Q: The target is a DUF3090 domain-containing protein from an Acidimicrobiia bacterium.

Target sequence: MINLGQASFFSAGAVGVPGDRRFYIQLETDTTTRWFLCEKAQVQALADAGLELLGRNDLADSGSGDAAGFAPPGDVVWRVGQIAIEFNDSTSLLEVVLVPVDDEAEAVQFEITPNLMGAMAAEALEAVTAGRPACPRCGLAMDPEGHRCPTTNGDLRGHQP

Starting minibinder: LIYIIQPSKGYPFGNNPYVLLILDKDGNVLEAYDRTIDDYGKLIKEIPLSLKEAQKYYDKNLR

A model of the two together, with the target as the first chain:
């Protein structure tokens, strides 16, 4: 396991078109920026677990309103298998471990602030829900079955995805 | 507490995207969940798992 120290940037996001998106975790330490290939479910699970862990430690407001920003992938190191997170009471930082699907020796450990976790979680949940196409008339996400558009109430016809 | 997000492919209930384990610092599994996520990333079901079986899995494969 490789210790990267404290990250100065931590984000999750997606690249691609609706229906064909790839998800990544991005972190930056000192002079190095790294991207890790993830599944959509892993990104959502990390965001949900991170928010729950913050709430359990009375840090639920962390990262609220902050924009983390997600850059297009550069150096993609590997595909993530296991993710572990823990709050460290002594440092008031969260410890994060990412384990590759194929090589546990290449696992990385790093620390982030509560603010970085909260901002990452908000951005990750936005990226996960953005996979649904938006209705061009009302801006609401379309379901795979179709969409009852509020703007079709007497003036416009409904839309299908 | 330690939160572990484990891909379901390595766990006995392998039809769902992931399993969540919550542990104390001594490595005891306190909570375990099998989570079902739809194609749009929405959590639609959460099933508590046997803590005894989750502890066996953790001790054997993750510890």
């Amino acid at each position: 396991m490789i210790n990267l120290g404290q990250a100065s940037f931590f984000s999750a996001g997606a690249v691609g078109v609706p229906g064909d998106r790839r998800f990544y975790i991005q972190l930056e330490t000192d002079t190095t920026t790294r991207w890790f290939l993830c599944e959509k479910a892993q990104v959502q699970a990390l965001a949900d677990a991170g928010l729950e862990l913050l709430g359990r430690n009375d840090l639920a407001d962390s990262g609220s309103g902050d924009a983390a920003g997600f850059a297009p992938p550069g150096d993609v190191v590997w595909r993530v298998g296991q993710i572990a997170i823990e709050f460290n009471d002594s440092t008031s930082l969260l410890e994060v471990v990412l384990v590759p699907v194929d090589d546990e020796a290449e696992a990385v450990q790093f620390e982030i602030t509560p603010n970085l976790m909260g901002a990452m979680a908000a951005e990750a949940l936005e990226a996960v829900t953005a996979g649904r196409p938006a209705c061009p008339r009302c801006g609401l996400a379309m379901d795979p079955e179709g969409h009852r558009c509020p703007t079709t109430n007497g003036d416009l016809r409904g839309h299908q995805p | 507490l330690i939160y572990i997000i484990q891909p379901s492919k390595g766990y006995p209930f392998g039809n769902n995207p992931y399993v969540l384990l919550i542990l104390d610092k001594d490595g005891n599994v306190l909570e375990a969940y099998d989570r079902t996520i739809d194609d749009y990333g929405k959590l639609i079901k959460e099933i508590p798992l046997s803590l005894k079986e989750a502890q066996k899995y953790y001790d054997k494969n993750l510890r």

A: All structures and outcomes here are computed predictions, and no binding has been measured.

Q: The first step makes two substitutions in the binder, Y3F and D39E. Y3 lies against target A49, E52, L53 and I85 and hydrogen-bonds to R56, while D39 makes a backbone hydrogen bond with target K40. Does this strengthen, weaken or preserve binding?

A: Preserves it, by this estimate, so neither is kept. F3 retains the packing and the backbone pairing with target I85, suggesting that the ring matters more than its hydroxyl. Binder E39 loses the K40 bond and only grazes target V128.

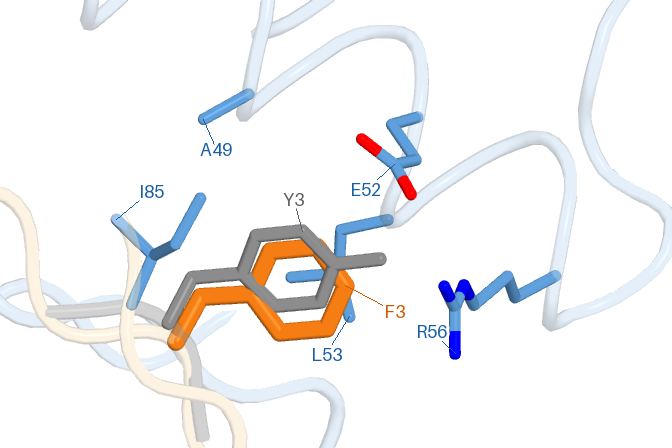
Y3F beside target A49, E52, L53, R56 and I85, with the old side chain gray, the new one orange and target residues blue. Throughout, dashed lines are the polar contacts of just the one model drawn; some don't hold up in repeat predictions, and the text doesn't count them.

Q: Binder L1 rests against target R56, and D39 has its backbone bond to target K40. Are L1F and D39N likely to hurt the interaction?

A: No, it probably stays the same, and the starting design stands. F1 and N39 keep those contacts, so the charge at position 39 seems dispensable here.

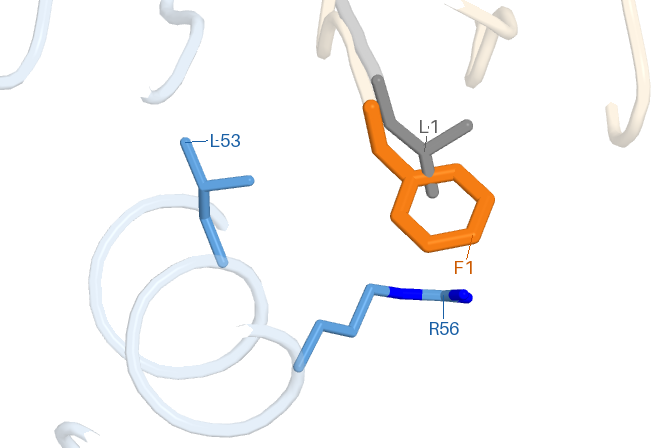
L1F with target L53 and R56.

Q: Binder Q6 hydrogen-bonds to target Q82, while D24 has no steady target contact. Are Q6F and D24V likely to strengthen binding?

A: No, they probably weaken it greatly, and the binder can no longer be placed reliably. Phenylalanine cannot supply glutamine's hydrogen bond, but losing D24 might also disturb the binder's own loop.

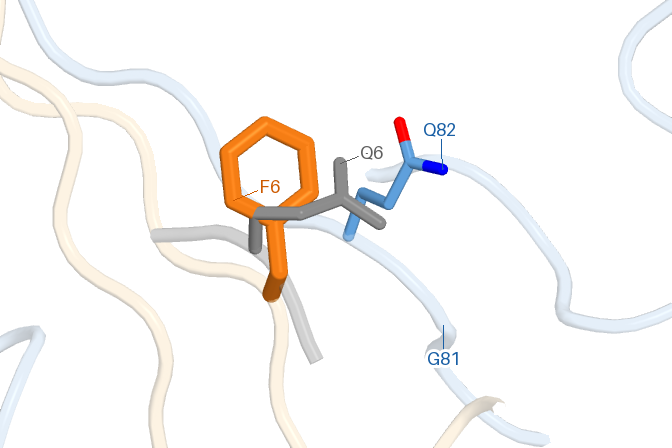
Q6F with target G81 and Q82.

Q: Binder I4, in the first strand, touches target Q82. Does I4Y bind better or worse than the best design so far?

A: Neither, it is predicted to be about the same. Y4 adds target A84, while binder Y3 loses its packing against I85. There seems to be room for a ring, but no net gain.

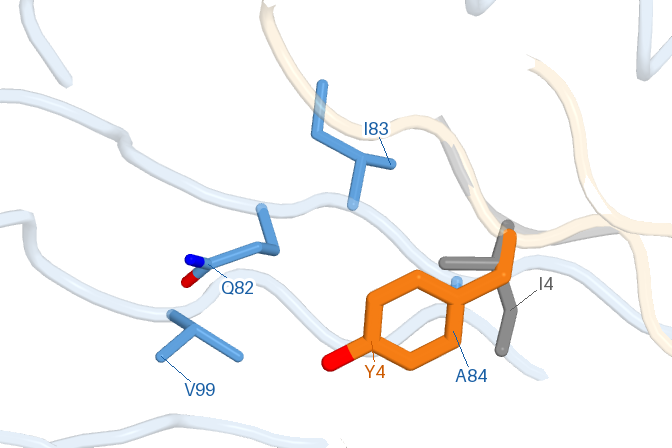
I4Y with target Q82, I83, A84 and V99.

Q: Next come Y3R and K25L. Binder Y3 sits among target A49, E52, L53, R56 and I85, and K25 forms a salt bridge with target E86. What is your estimate?

A: Much weaker binding, by this estimate, with no dependable pose. Arginine would bring positive charge to a partly nonpolar patch beside target R56, and leucine cannot form the salt bridge. Either could be responsible.

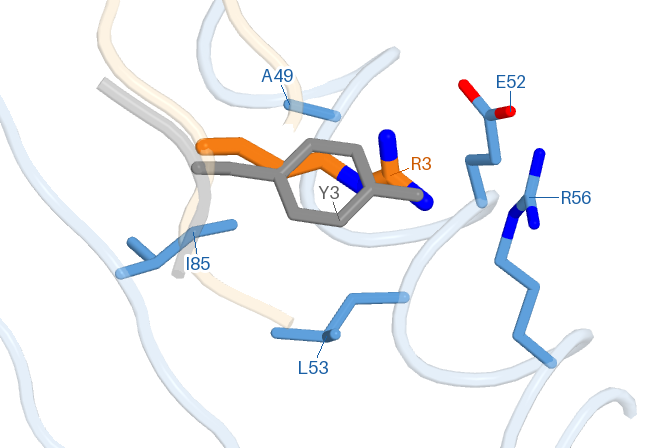
Y3R with target A49, E52, L53, R56 and I85.

Q: Binder P7 touches target G81, and L43 makes no lasting target contact. Would P7K with L43A hurt the interaction?

A: No, it probably stays level, and neither is adopted. K7 forms a salt bridge with target E39, and A43 remains clear of the target. An exposed charge pair may gain little over contact with water.

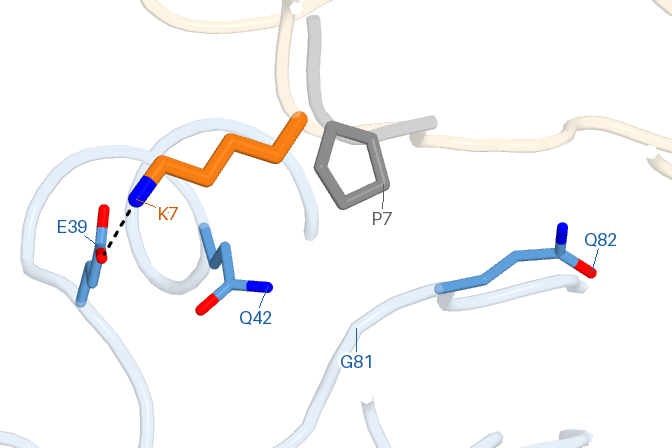
P7K with target E39, Q42, G81 and Q82.

Q: Binder L1 leans on target R56, and I37 on target A41. Are L1R and I37Q likely to strengthen binding?

A: No, they probably weaken it, and the pose shifts. R1 only brushes target I85 and E86, while Q37 settles against Q44. Repulsion from R56 or lost nonpolar cover over A41 could explain the drop.

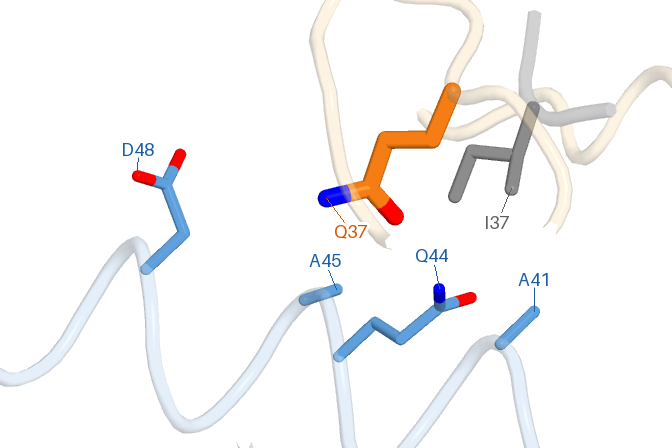
I37Q with target A41, Q44, A45 and D48.

Q: Binder P17 contacts target A41, while L43 has no regular partner on the target. Is a variant with P17I and L43Q better or worse?

A: Neither; predicted binding is about equal, so the starting design stays. I17 scarcely reaches target A41 and Q43 makes no steady contact, suggesting that neither position contributes much directly.

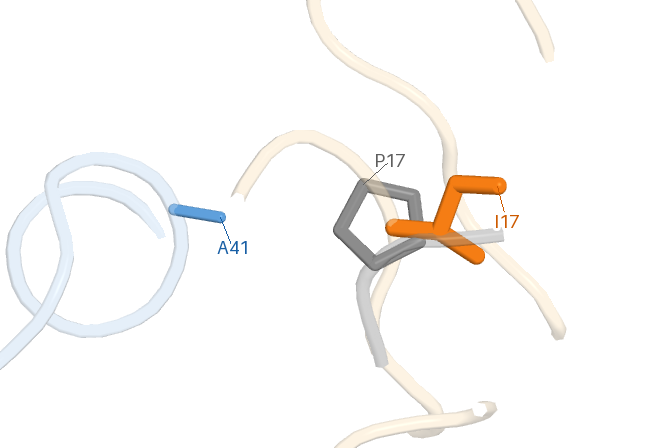
P17I with target A41.

Q: Binder I5 nestles against target A45, L46 and I83, pairing with the I83 backbone, and L62 grazes target Q82. Do I5E and L62I strengthen, weaken or preserve binding?

A: They weaken it sharply, by this estimate, leaving the pose uncertain. Burying a carboxylate among nonpolar side chains is the likelier cause, though L62I is not tested separately.

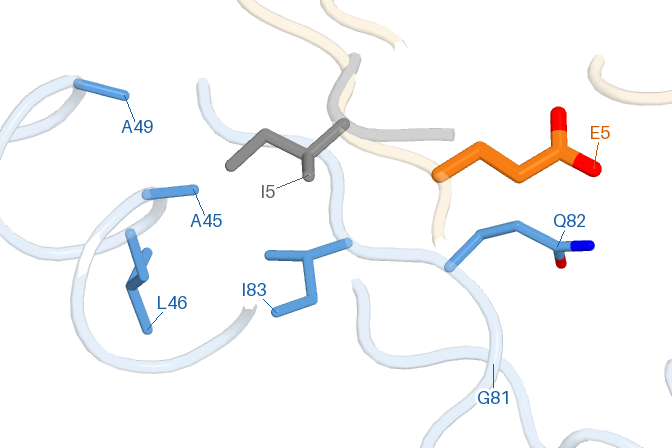
I5E with target A45, L46, A49 and I83.

Q: Binder loop residues P12 and F13 have no steady contact with the target. Are P12E and F13P likely to hurt the interaction?

A: No, they should actually help, and this becomes the best design so far. Neither new residue holds a target contact. Binder Q6 now packs against target Q82, and Y40 loses target P144, which hardly explains the gain. Moving the proline may favor a different loop shape.

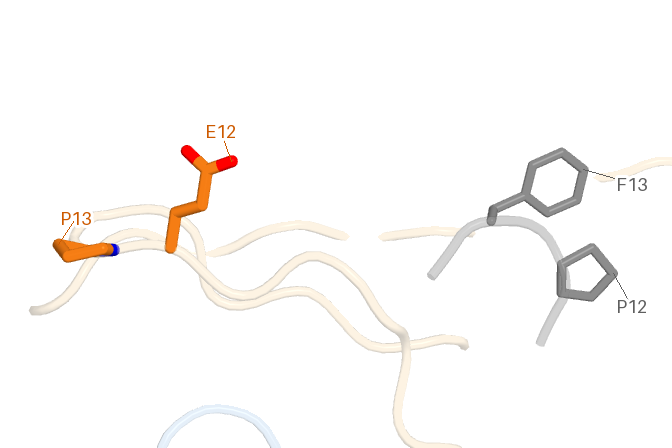
P12E and F13P, with the old binder laid onto the new pose and no target residue close enough to draw.

Q: In that design, binder Q6 touches and hydrogen-bonds to target Q82, and Y40 lies against target G131 and R132. Are Q6N and Y40M likely to strengthen binding?

A: No, they probably weaken it. The shorter N6 keeps the hydrogen bond but not the packing, and M40 makes only glancing contact with target T129. Losing the flat ring against R132 may matter, although the two effects cannot be separated.

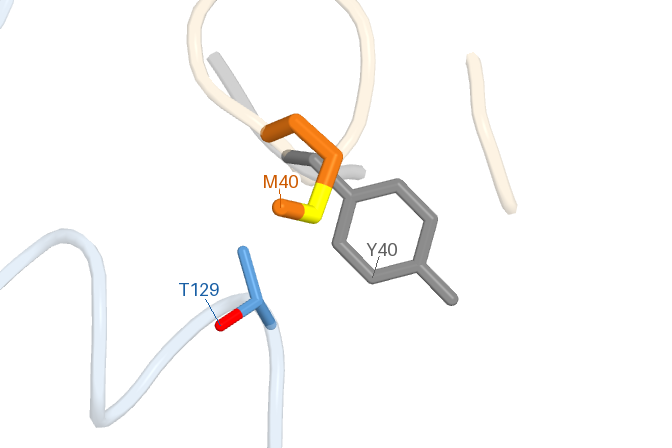
Y40M with target T129, the old binder laid onto the new pose.

Q: Binder I5 fits against target A45, L46 and I83. Does I5L alone bind better or worse than the best design so far?

A: Worse; predicted binding drops. L5 keeps the same partners and backbone pairing, but neighboring Q6 loses its hold on target Q82. Isoleucine's branching close to the backbone suits strands and may position this one better.

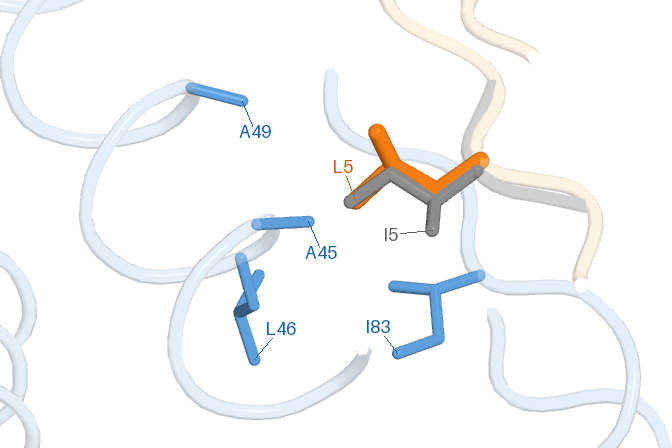
I5L with target A45, L46, A49 and I83.

Q: Binder I4 contacts target Q82, and I37 contacts target A41 and Q44. What do you estimate for I4E with I37A?

A: They weaken binding, by this estimate, and shift the pose. E4 skims target Q82 through A84, and A37 skims Q44 and D48. The binder's hydrogen bonds to target Q82 and K40 also go. Both substitutions remove nonpolar bulk, which plausibly loosens the fit.

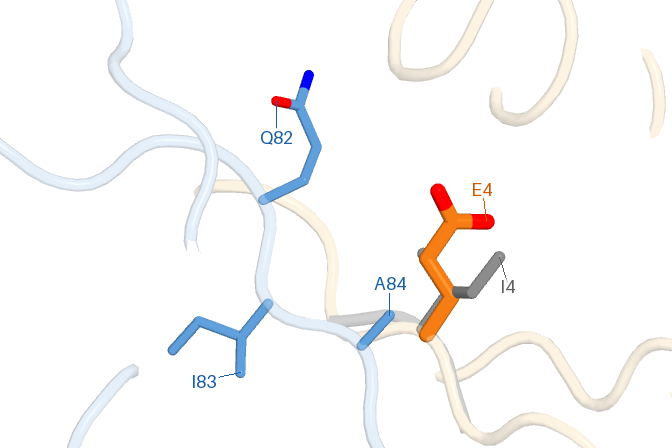
I4E with target Q82, I83 and A84.

Q: Binder Q6 has its hydrogen bond and packing with target Q82, while V19 has no steady target contact. Would Q6P and V19L hurt the interaction?

A: Yes, they likely hurt it. P6 touches target G81 and Q82 without that bond, and L19 stays out of contact. The pose shifts, with binder I2 now pairing with target I85. Proline lacks a backbone NH and may push the strand out of register.

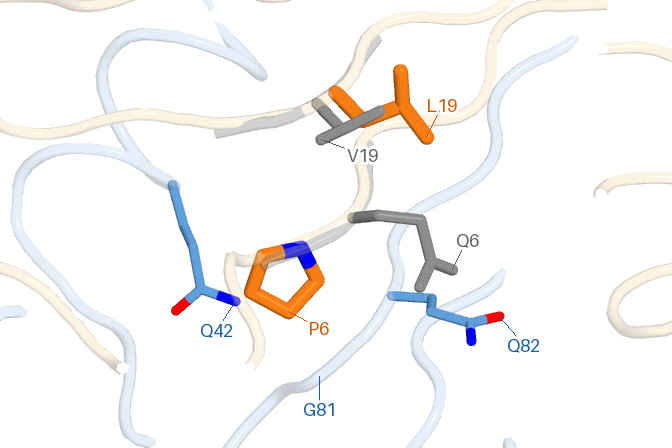
Q6P, made together with V19L, with target Q42, G81 and Q82.

Q: Binder G14 makes no lasting target contact, and P17 now only grazes target A41. Are G14E and P17A likely to strengthen binding?

A: Yes, likely, and both are carried forward. E14 forms a salt bridge with target R21, hydrogen-bonds to the backbone of G19, D20 and R21, touches F23 and makes a backbone bond with K40. Binder Y11 gains target L37, E39 and R79, while A17 still grazes A41. Glutamate reaching a positively charged loop is a plausible cause, though it is not isolated.

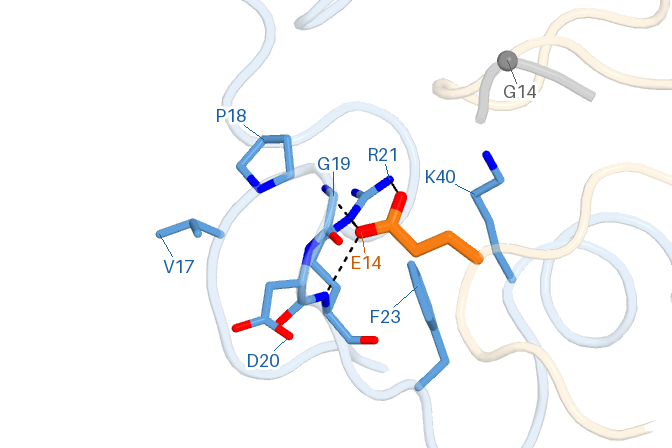
G14E with target G19, D20, R21, F23 and K40, the old binder laid onto the new pose.

Q: Binder Y40 rests on target R132. Does Y40F bind better or worse than the best design so far?

A: Better; predicted binding improves, and F40 is kept. It touches target T129 as well as R132, so the ring may settle better without a hydroxyl. The binder's loop contacts change too: Y11 lets go, E12 forms a salt bridge with target R79, and P13 meets Q42 and makes a backbone bond with R79.

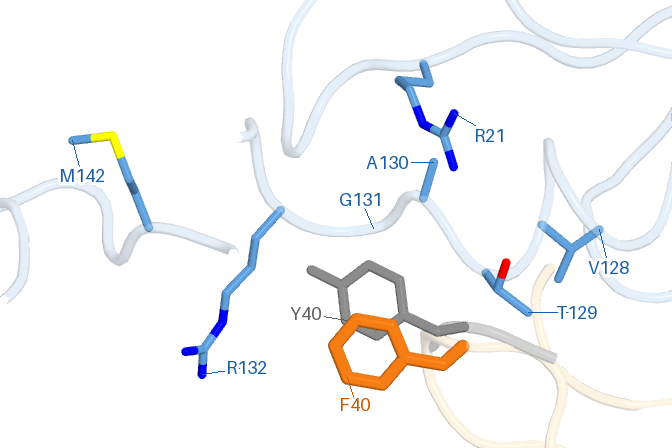
Y40F with target V128, T129, G131 and R132.

Q: Binder Y18 covers target A41 and A45, and I37 touches target K40, A41 and Q44. Do Y18F and I37P strengthen, weaken or preserve binding?

A: They weaken it greatly, by this estimate. F18 leaves target A45, lying against E39, A41 and Q42, and P37 loses target K40. The salt bridge from binder E12 to target R79 also disappears. Proline may distort its strand, but the missing hydroxyl could matter too.

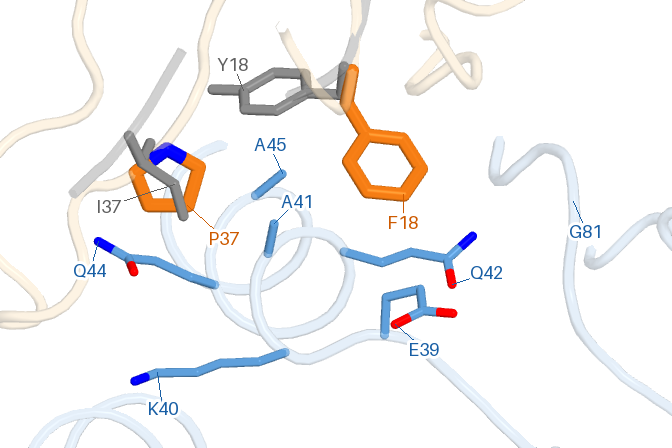
Y18F and I37P with target E39, K40, A41, Q42, Q44 and A45.

Q: With binder Y18 back over target A41 and A45, is Y18R alone likely to hurt the interaction?

A: Yes, it likely hurts it badly. R18 touches target A41 and Q42 but leaves A45, and binder E12 and P13 lose their links to target R79 and Q42. Phenylalanine also left A45, so tyrosine may be particularly suited to covering it while supporting the nearby loop.

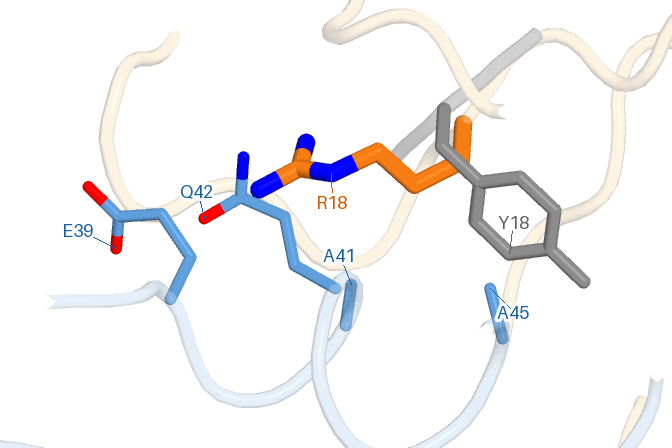
Y18R with target E39, A41, Q42 and A45.

Q: Binder L1 touches target R56, and G41 lightly brushes target Q44 and V128. Are L1Y and G41E likely to strengthen binding?

A: No, they probably weaken it severely. Y1 keeps target R56, while E41 gains a salt bridge with K40, packing against V128 and a backbone bond with Q44. However, binder Y3, E12 and P13 lose links to target E52, R79 and Q42, respectively. Since a ring at position 1 was tolerated earlier, crowding from replacing glycine seems the likelier cause.

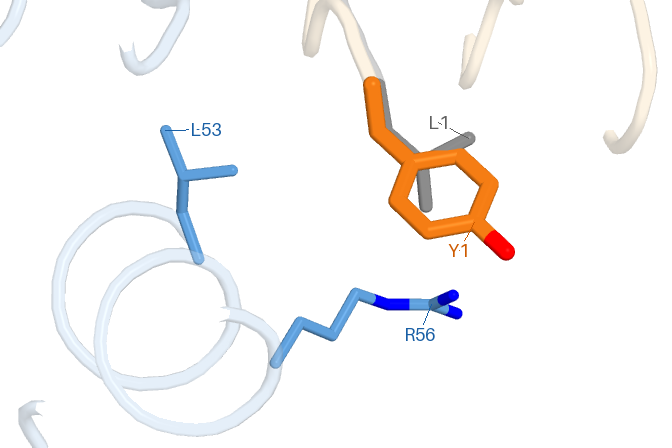
L1Y with target L53 and R56.

Q: Which design comes out best overall?

A: The one carrying P12E, F13P, G14E, P17A and Y40F, which is predicted to bind far better than the start, with a confidently modelled interface.

Final sequence: LIYIIQPSKGYEPENNAYVLLILDKDGNVLEAYDRTIDDFGKLIKEIPLSLKEAQKYYDKNLR

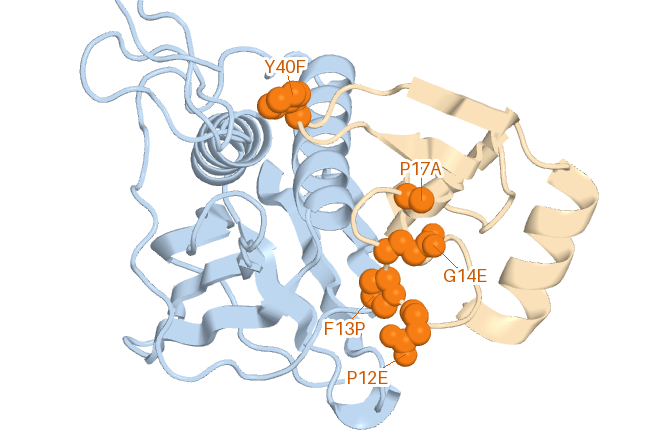
The final complex, with the target pale blue, the binder pale orange and side chains that differ from the start as orange spheres.

Q: What does this target want from a binder?

A: The predictions favor a strand paired with the backbone of target I83 and I85. On it, binder position 3 suits an aromatic ring against target A49, L53 and I85, position 5 isoleucine against A45, L46 and I83, and position 6 probably glutamine beside Q82. Tyrosine at binder 18 and isoleucine at 37 cover the target helix around A41, and phenylalanine at binder 40 meets target T129 and R132.

In the binder's loop, they favor E12 and P13 near target R79 and Q42, with N15 pairing with the A41 backbone. E14 arrives with a predicted gain, but its contacts do not persist in the final model, so its role is uncertain.

They argue against charges at binder positions 3, 5 and 18, proline at 6 or 37, and replacing G41, although most of that evidence comes from paired substitutions. A new salt bridge is unlikely to pay if it costs the surrounding fit.